Mutating a minibinder against a VapC family toxin

The target is a VapC family toxin from a type II toxin-antitoxin system in Actinomycetes.

Target sequence: MTKFVLHVSAALALVSDGIDVPARHELFAPSLLRSQLLSRLYEAVRSGDLSADDAQNRMARFRRLPIRLLGDSVLQRTAWRIADRLDLDSTYDAEYLALTQLQGDALVTLDARLAAAAEGLVRIAGIDELRG

Starting minibinder: DEEVRKEVDFLLSDAVKQAYSDVEFLAGRFGVDEEELREKMEGFMEDYVERIKELEDEDEALDLIMEFHKSFRNKAEEVAEEMAEAQQ

Every structure and binding change described here is a computer model's prediction, with nothing measured in the lab.

Trial 1. What does D59G do in the binder's third helix? Prediction: it weakens binding. In the starting design, Asp59 forms salt bridges with the target's Arg77 and Arg81, and its backbone hydrogen bonds to Arg81. Glycine removes the negative charge facing these arginines and also tends to loosen a helix, so either effect could be responsible. The model cannot place the variant with confidence, and the starting design remains the running best.

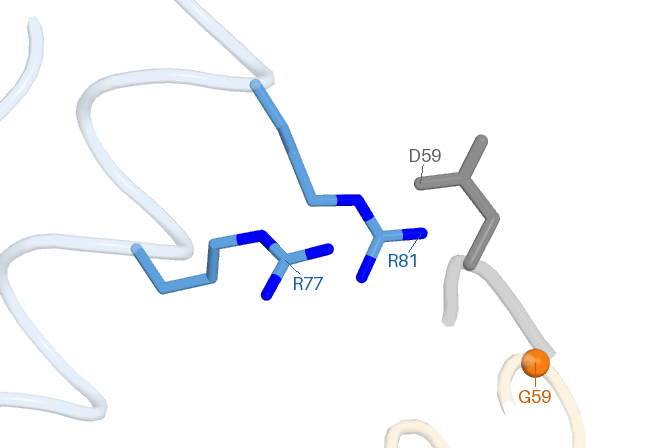
D59G beside the target's Arg77 and Arg81, with the old side chain in gray, the new one in orange and target residues in blue. Throughout, dashed lines are the polar contacts of just the one model drawn; the discussion ignores those that don't recur across predictions.

Trial 2. How does R73K, one positive residue for another, fare? Prediction: binding weakens sharply. The binder's Arg73, in the third helix, makes a salt bridge with Glu26 on a target strand while sitting near the like charge of the target's Arg68. Lysine keeps the charge, yet no reliable pose emerges. The pairing may depend on arginine's longer reach and its broad, hydrogen-bonding tip.

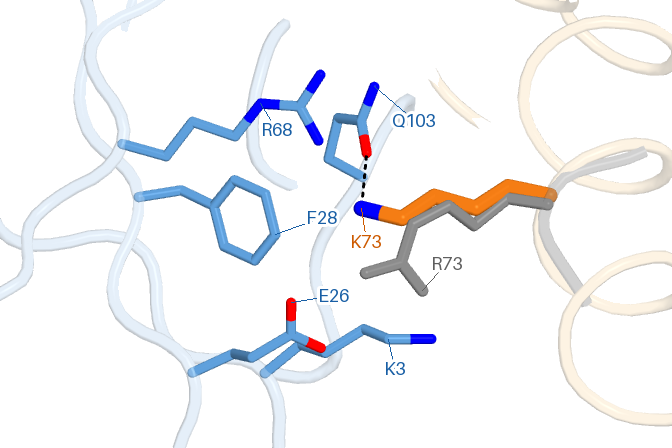
R73K with the target's Lys3, Glu26, Phe28, Arg68 and Gln103.

Trial 3. What happens with F25M in the first helix? Prediction: the mutation weakens binding. The binder's Phe25 rests against the target's Arg68, and a flat aromatic ring is a good partner for arginine's flat, charged end. Methionine is hydrophobic too, but it is flexible and has no ring. The variant's placement is uncertain, so the missing ring is only a likely explanation.

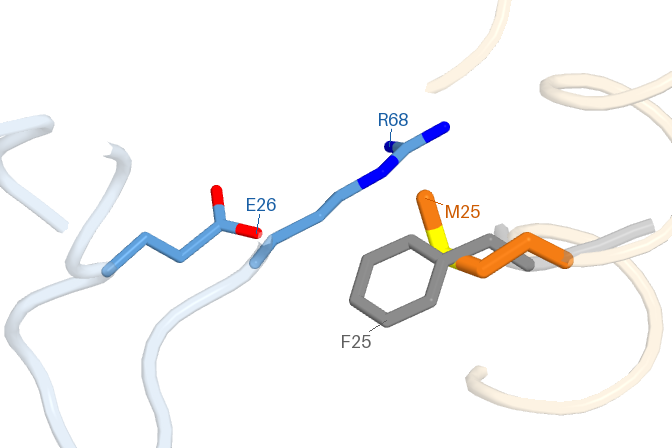
F25M near the target's Glu26 and Arg68.

Trial 4. And D63L, a turn along the helix from position 59? Prediction: weaker binding, with no dependable pose. The binder's Asp63 forms a salt bridge with the target's Arg81, which leucine cannot do. Leucine suits a helix well, so the lost charge is the more plausible cause. Taken with D59G, this suggests that the target's arginine-rich helix prefers acidic neighbors.

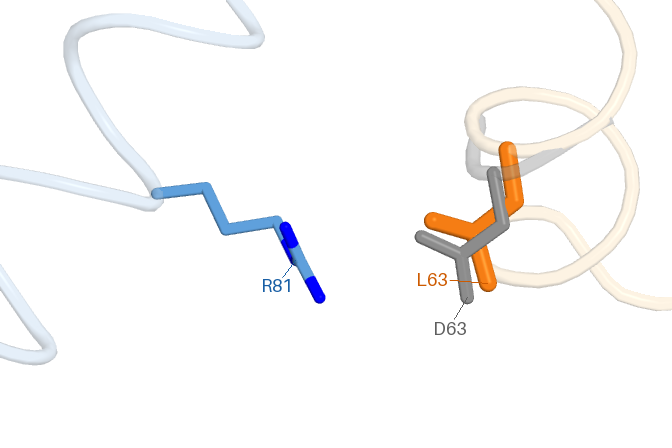
D63L next to the target's Arg81.

Trial 5. What comes of pairing L11H+F25Q in the first helix? Prediction: binding is greatly weakened. The binder's Leu11 nestles against Ser73, Val74 and Arg77 of the target, while Phe25 covers the target's Arg68. Both mutations put a more polar side chain where a hydrophobic one was packing, and the model no longer settles on a binding position. Since they arrive together, their shares of the loss are unknown.

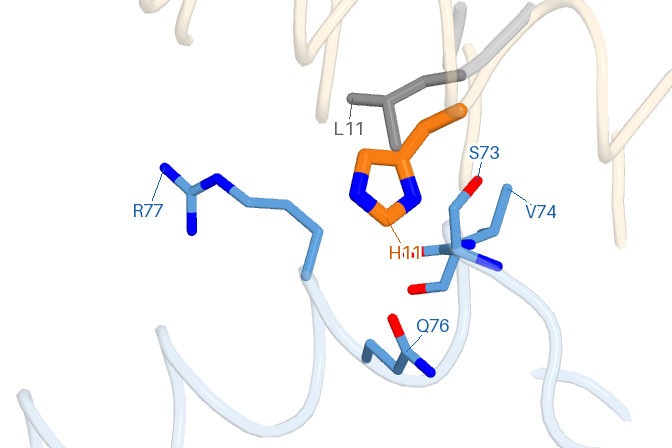
L11H, laid onto the earlier design's pose, with the target's Ser73, Val74, Gln76 and Arg77.

Trial 6. Where does L11V+D14T lead? Prediction: it weakens binding by a wide margin and leaves the pose in doubt. The binder's Asp14 hydrogen bonds to the target's Ser73, including its backbone, right beside the patch that Leu11 covers. Valine is shorter than leucine, and threonine lacks aspartate's carboxylate. Both also branch close to the backbone, which helices tolerate poorly. Any of these differences could contribute.

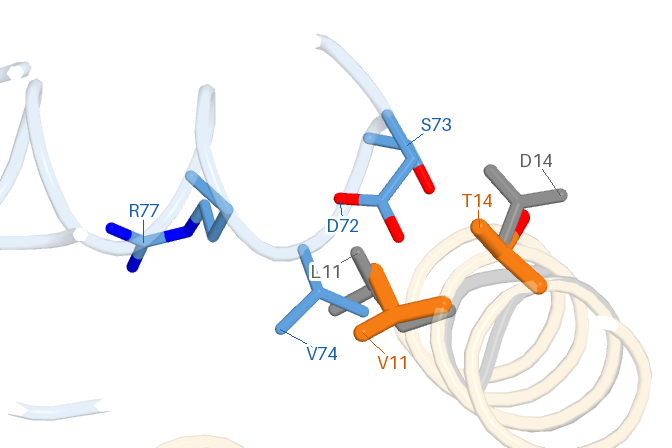
L11V+D14T, laid onto the earlier design's pose, with the target's Asp72, Ser73, Val74 and Arg77.

Trial 7. What about D14L by itself? Prediction: a large weakening of binding. The binder's Asp14 meets the target's Ser73 near the beginning of a helix, where exposed backbone NH groups commonly welcome a carboxylate. Leucine's side chain cannot hydrogen bond, and the variant has no trustworthy pose. This single mutation suggests that the polar contact with Ser73 helps anchor the binder.

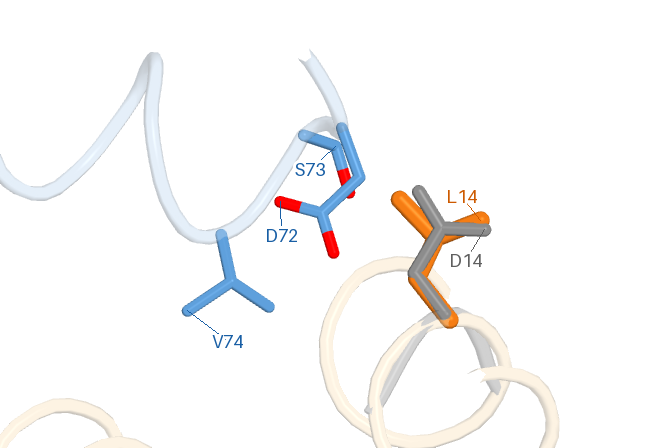
D14L, laid onto the earlier design's pose, with the target's Asp72, Ser73 and Val74.

Trial 8. How does the binder respond to L11Q+R73Q? Prediction: binding weakens severely, and the model cannot dock the variant convincingly. Glutamine at binder position 11 brings a polar amide to the spot where leucine packed against the target's Val74 and its neighbors. At position 73, it gives up the salt bridge to the target's Glu26. R73K makes the second change a suspect, but the effects cannot be separated here.

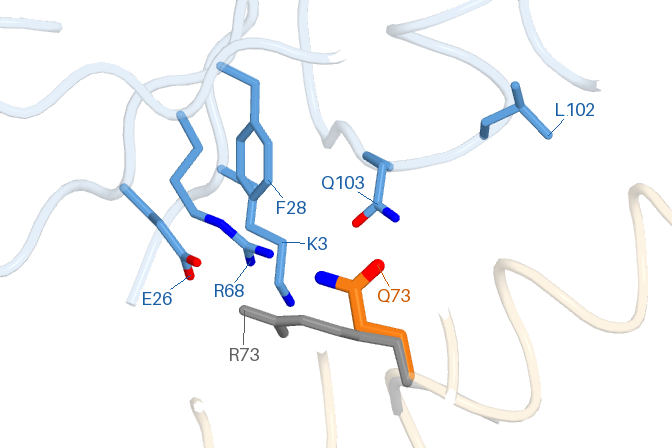
R73Q, laid onto the earlier design's pose, with the target's Lys3, Glu26, Phe28, Arg68, Leu102 and Gln103.

Trial 9. What is the effect of A15V+D22S, both in the first helix? Prediction: the pair strengthens binding greatly. Binder position 15 only grazes the target's Val74, whether it holds alanine or valine. At position 22, aspartate's salt bridge with the target's Arg68 gives way to a faint touch from serine. Elsewhere, the binder's Phe25 now reaches the target's Glu26, and its Asp14 packs against the target's Asp72 despite their matching charges. The binder's Met66, His69 and Glu77 lose, respectively, packing with the target's Thr78, packing with Gln103 and a salt bridge with Lys3. These shifts do not readily explain the gain, and neither mutation can be credited alone. Both carry forward in the new running best.

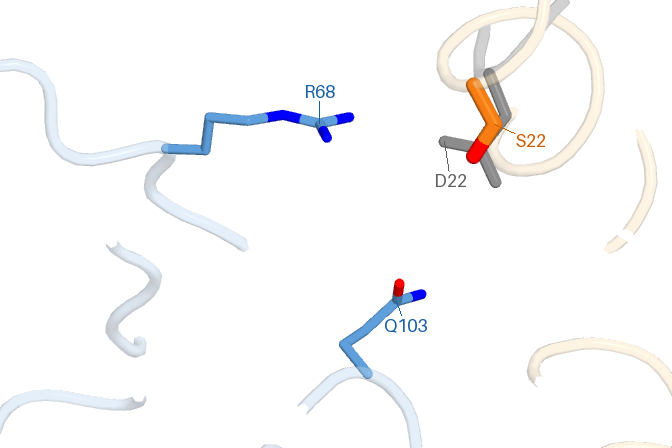
D22S with the target's Arg68 and Gln103.

Trial 10. What does K70Q do to this design? Prediction: it weakens binding heavily. The binder's Lys70, in the third helix, hydrogen bonds to the backbone of Gly104, in a loop just past the end of a target helix. Glutamine is shorter and uncharged, though still able to donate a hydrogen bond. With no reliable pose for the variant, the contacts cannot say why the drop is so large.

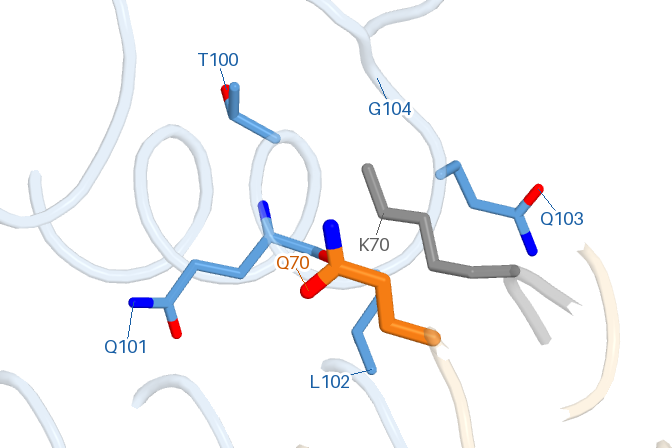
K70Q beside the target's Thr100, Gln101, Leu102, Gln103 and Gly104.

Trial 11. What follows from trimming a side chain with M66A? Prediction: binding strengthens. The binder's Met66 lies against the target's Gln101 and Leu102, whereas alanine merely brushes Leu102. Meanwhile the binder's Lys70, one turn away, starts packing against the target's Gln103. Perhaps the smaller residue lets the third helix settle more comfortably onto this surface. M66A joins the running best.

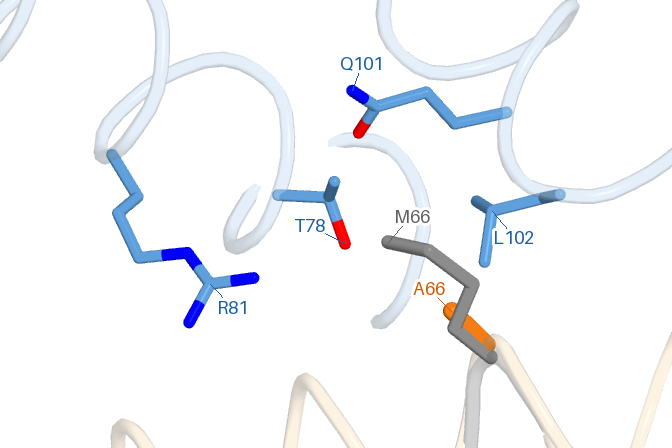
M66A with the target's Thr78, Arg81, Gln101 and Leu102.

Trial 12. How does H69Y play out in the same helix? Prediction: this mutation strengthens binding. The binder's His69 packs only against the target's Leu102, but tyrosine spans Val74, Leu102 and Gln103. The larger ring probably covers this partly hydrophobic patch more fully. The binder's Gln18 also gains a hydrogen bond to the target's Gln103, while its Lys70 loses one to the backbone of the target's Gln101. The running best now carries A15V+D22S+M66A+H69Y.

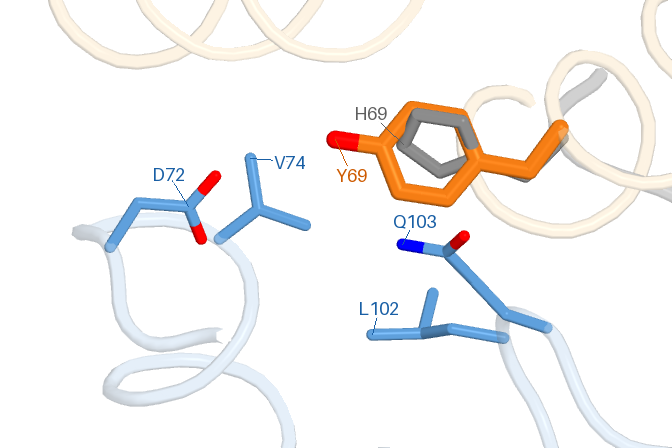
H69Y with the target's Asp72, Val74, Leu102 and Gln103.

Trial 13. What does K70Q do with Ala66 and Tyr69 in place? Prediction: binding is essentially unchanged. Like lysine, the binder's Gln70 packs against the target's Leu102 and Gln103 and hydrogen bonds to the backbone of Gly104. It also bonds to the backbone of Gln101. The same mutation was very costly in trial 10, so its effect depends on its surroundings, possibly because the revised helix is now better seated. The running best keeps Lys70.

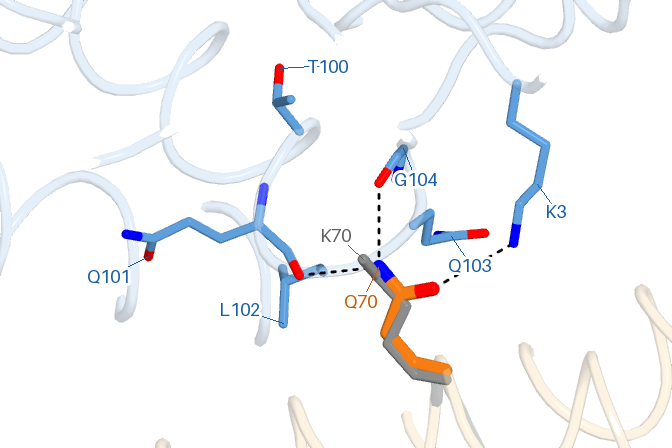
K70Q with the target's Lys3 and the stretch from Thr100 to Gly104.

Trial 14. What if the mutations are K70Q+E77R? Prediction: together they weaken binding. The binder's Gln70 hydrogen bonds to the target's Lys3 and to the backbone of Gln101 and Gly104, and it packs against Leu102 but not Gln103. The binder's Glu77 had only skimmed the target's Met1, and arginine there finds no lasting partner. The binder's Ser21 gains a hydrogen bond to the target's Arg68, but its Arg73 now sits near the positive Lys3 of the target. Because K70Q alone is neutral in this design, suspicion falls on E77R.

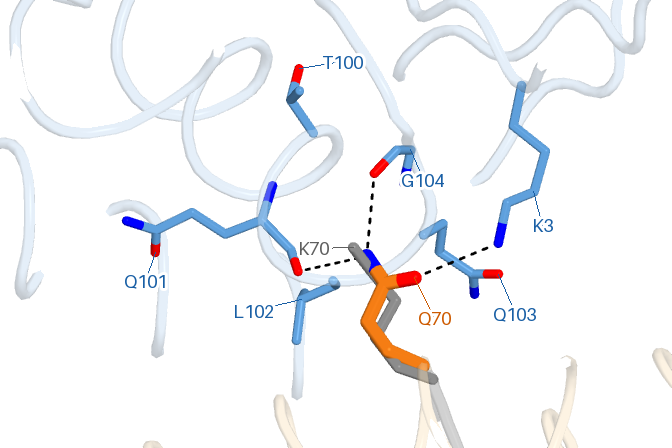
K70Q from the paired variant, with the target's Lys3 and Thr100 through Gly104.

Trial 15. What does adding a hydroxyl through F25Y do? Prediction: binding stays about the same. The binder's Tyr25 lies against the target's Glu26 and Arg68 just as phenylalanine does, and the hydroxyl picks up no new bond. Set beside F25M, tested in the starting design, this suggests that the aromatic ring is the useful feature. Phe25 stays.

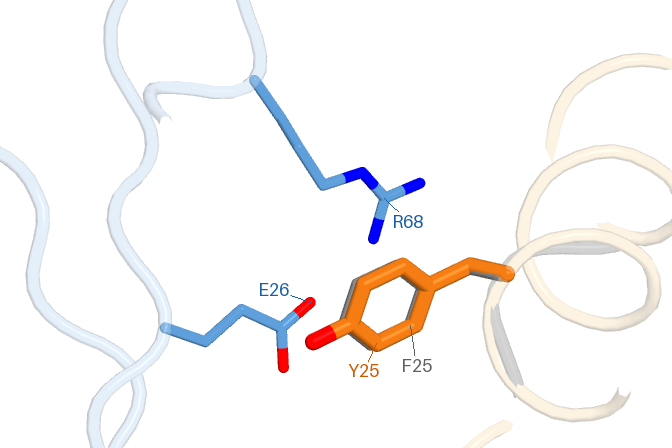
F25Y with the target's Glu26 and Arg68.

Trial 16. And the combination E24R+F25Y? Prediction: little or no change in binding. Binder position 24 has no persistent contact with the target as either glutamate or arginine, which probably explains why its charge can be reversed so freely. Tyr25 again packs against the target's Glu26 and Arg68. Neither mutation is kept.

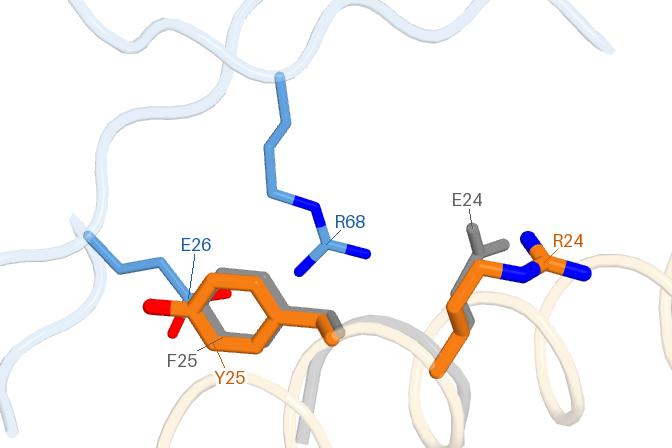
E24R+F25Y with the target's Glu26 and Arg68.

Trial 17. What does E77R do alone? Prediction: it weakens binding. Old and new side chains both make only glancing contact with the target's Met1. Elsewhere, the binder's Arg73 comes to rest against the target's Lys3, while the binder's Gln18 loses its hydrogen bond to the target's Gln103 and its Lys70 stops packing there. Swapping negative for positive charge near Lys3 may unsettle this end of the interface, which would also fit trial 14. Glu77 is retained.

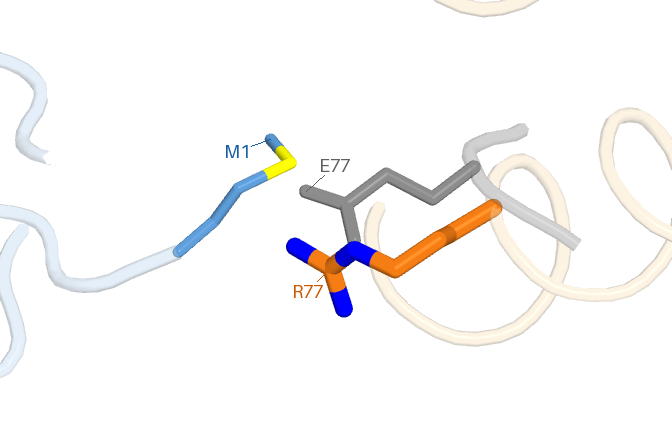
E77R near the target's Met1.

The overall best is the design from trial 12, carrying A15V+D22S+M66A+H69Y. It is predicted to bind far more strongly than the starting design, and its interface is modelled with confidence.

Final minibinder: DEEVRKEVDFLLSDVVKQAYSSVEFLAGRFGVDEEELREKMEGFMEDYVERIKELEDEDEALDLIAEFYKSFRNKAEEVAEEMAEAQQ

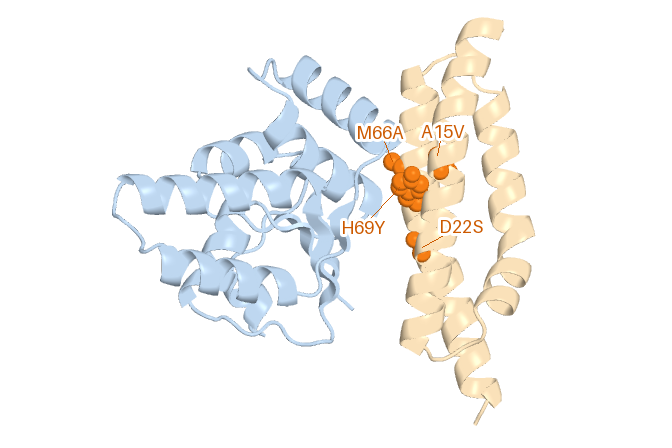
The final complex, with the target in pale blue, the binder in pale orange and the side chains that differ from the start as orange spheres.

So what does this target want? The predictions favor acidic binder residues facing its Arg77, Arg81 and Arg85, supplied by Glu58, Asp59 and Asp63, with Leu62 packing alongside. Around the target's Ser73 and Val74, they favor a hydrogen-bonding aspartate at binder position 14. Hydrophobic Phe10, Leu11 and Ile65 complete that patch, though only Leu11 was mutated, and never alone.

Against the target's Leu102 and Gln103, the model prefers a large aromatic tyrosine at binder position 69 and a small alanine at 66. Lysine at 70 is the safer hydrogen bond donor for the target's Gly104 backbone, since glutamine matches it only in the later design. The target's Glu26 and Arg68 are best met by arginine at binder position 73 and phenylalanine or tyrosine at 25. The binder's Val15 and Ser22 are favored as a pair, for reasons the contacts leave open.

The changes predicted to cost binding are removing the acid at binder position 14, 59 or 63, losing the ring at 25, replacing Arg73 even with lysine, and putting arginine at 77.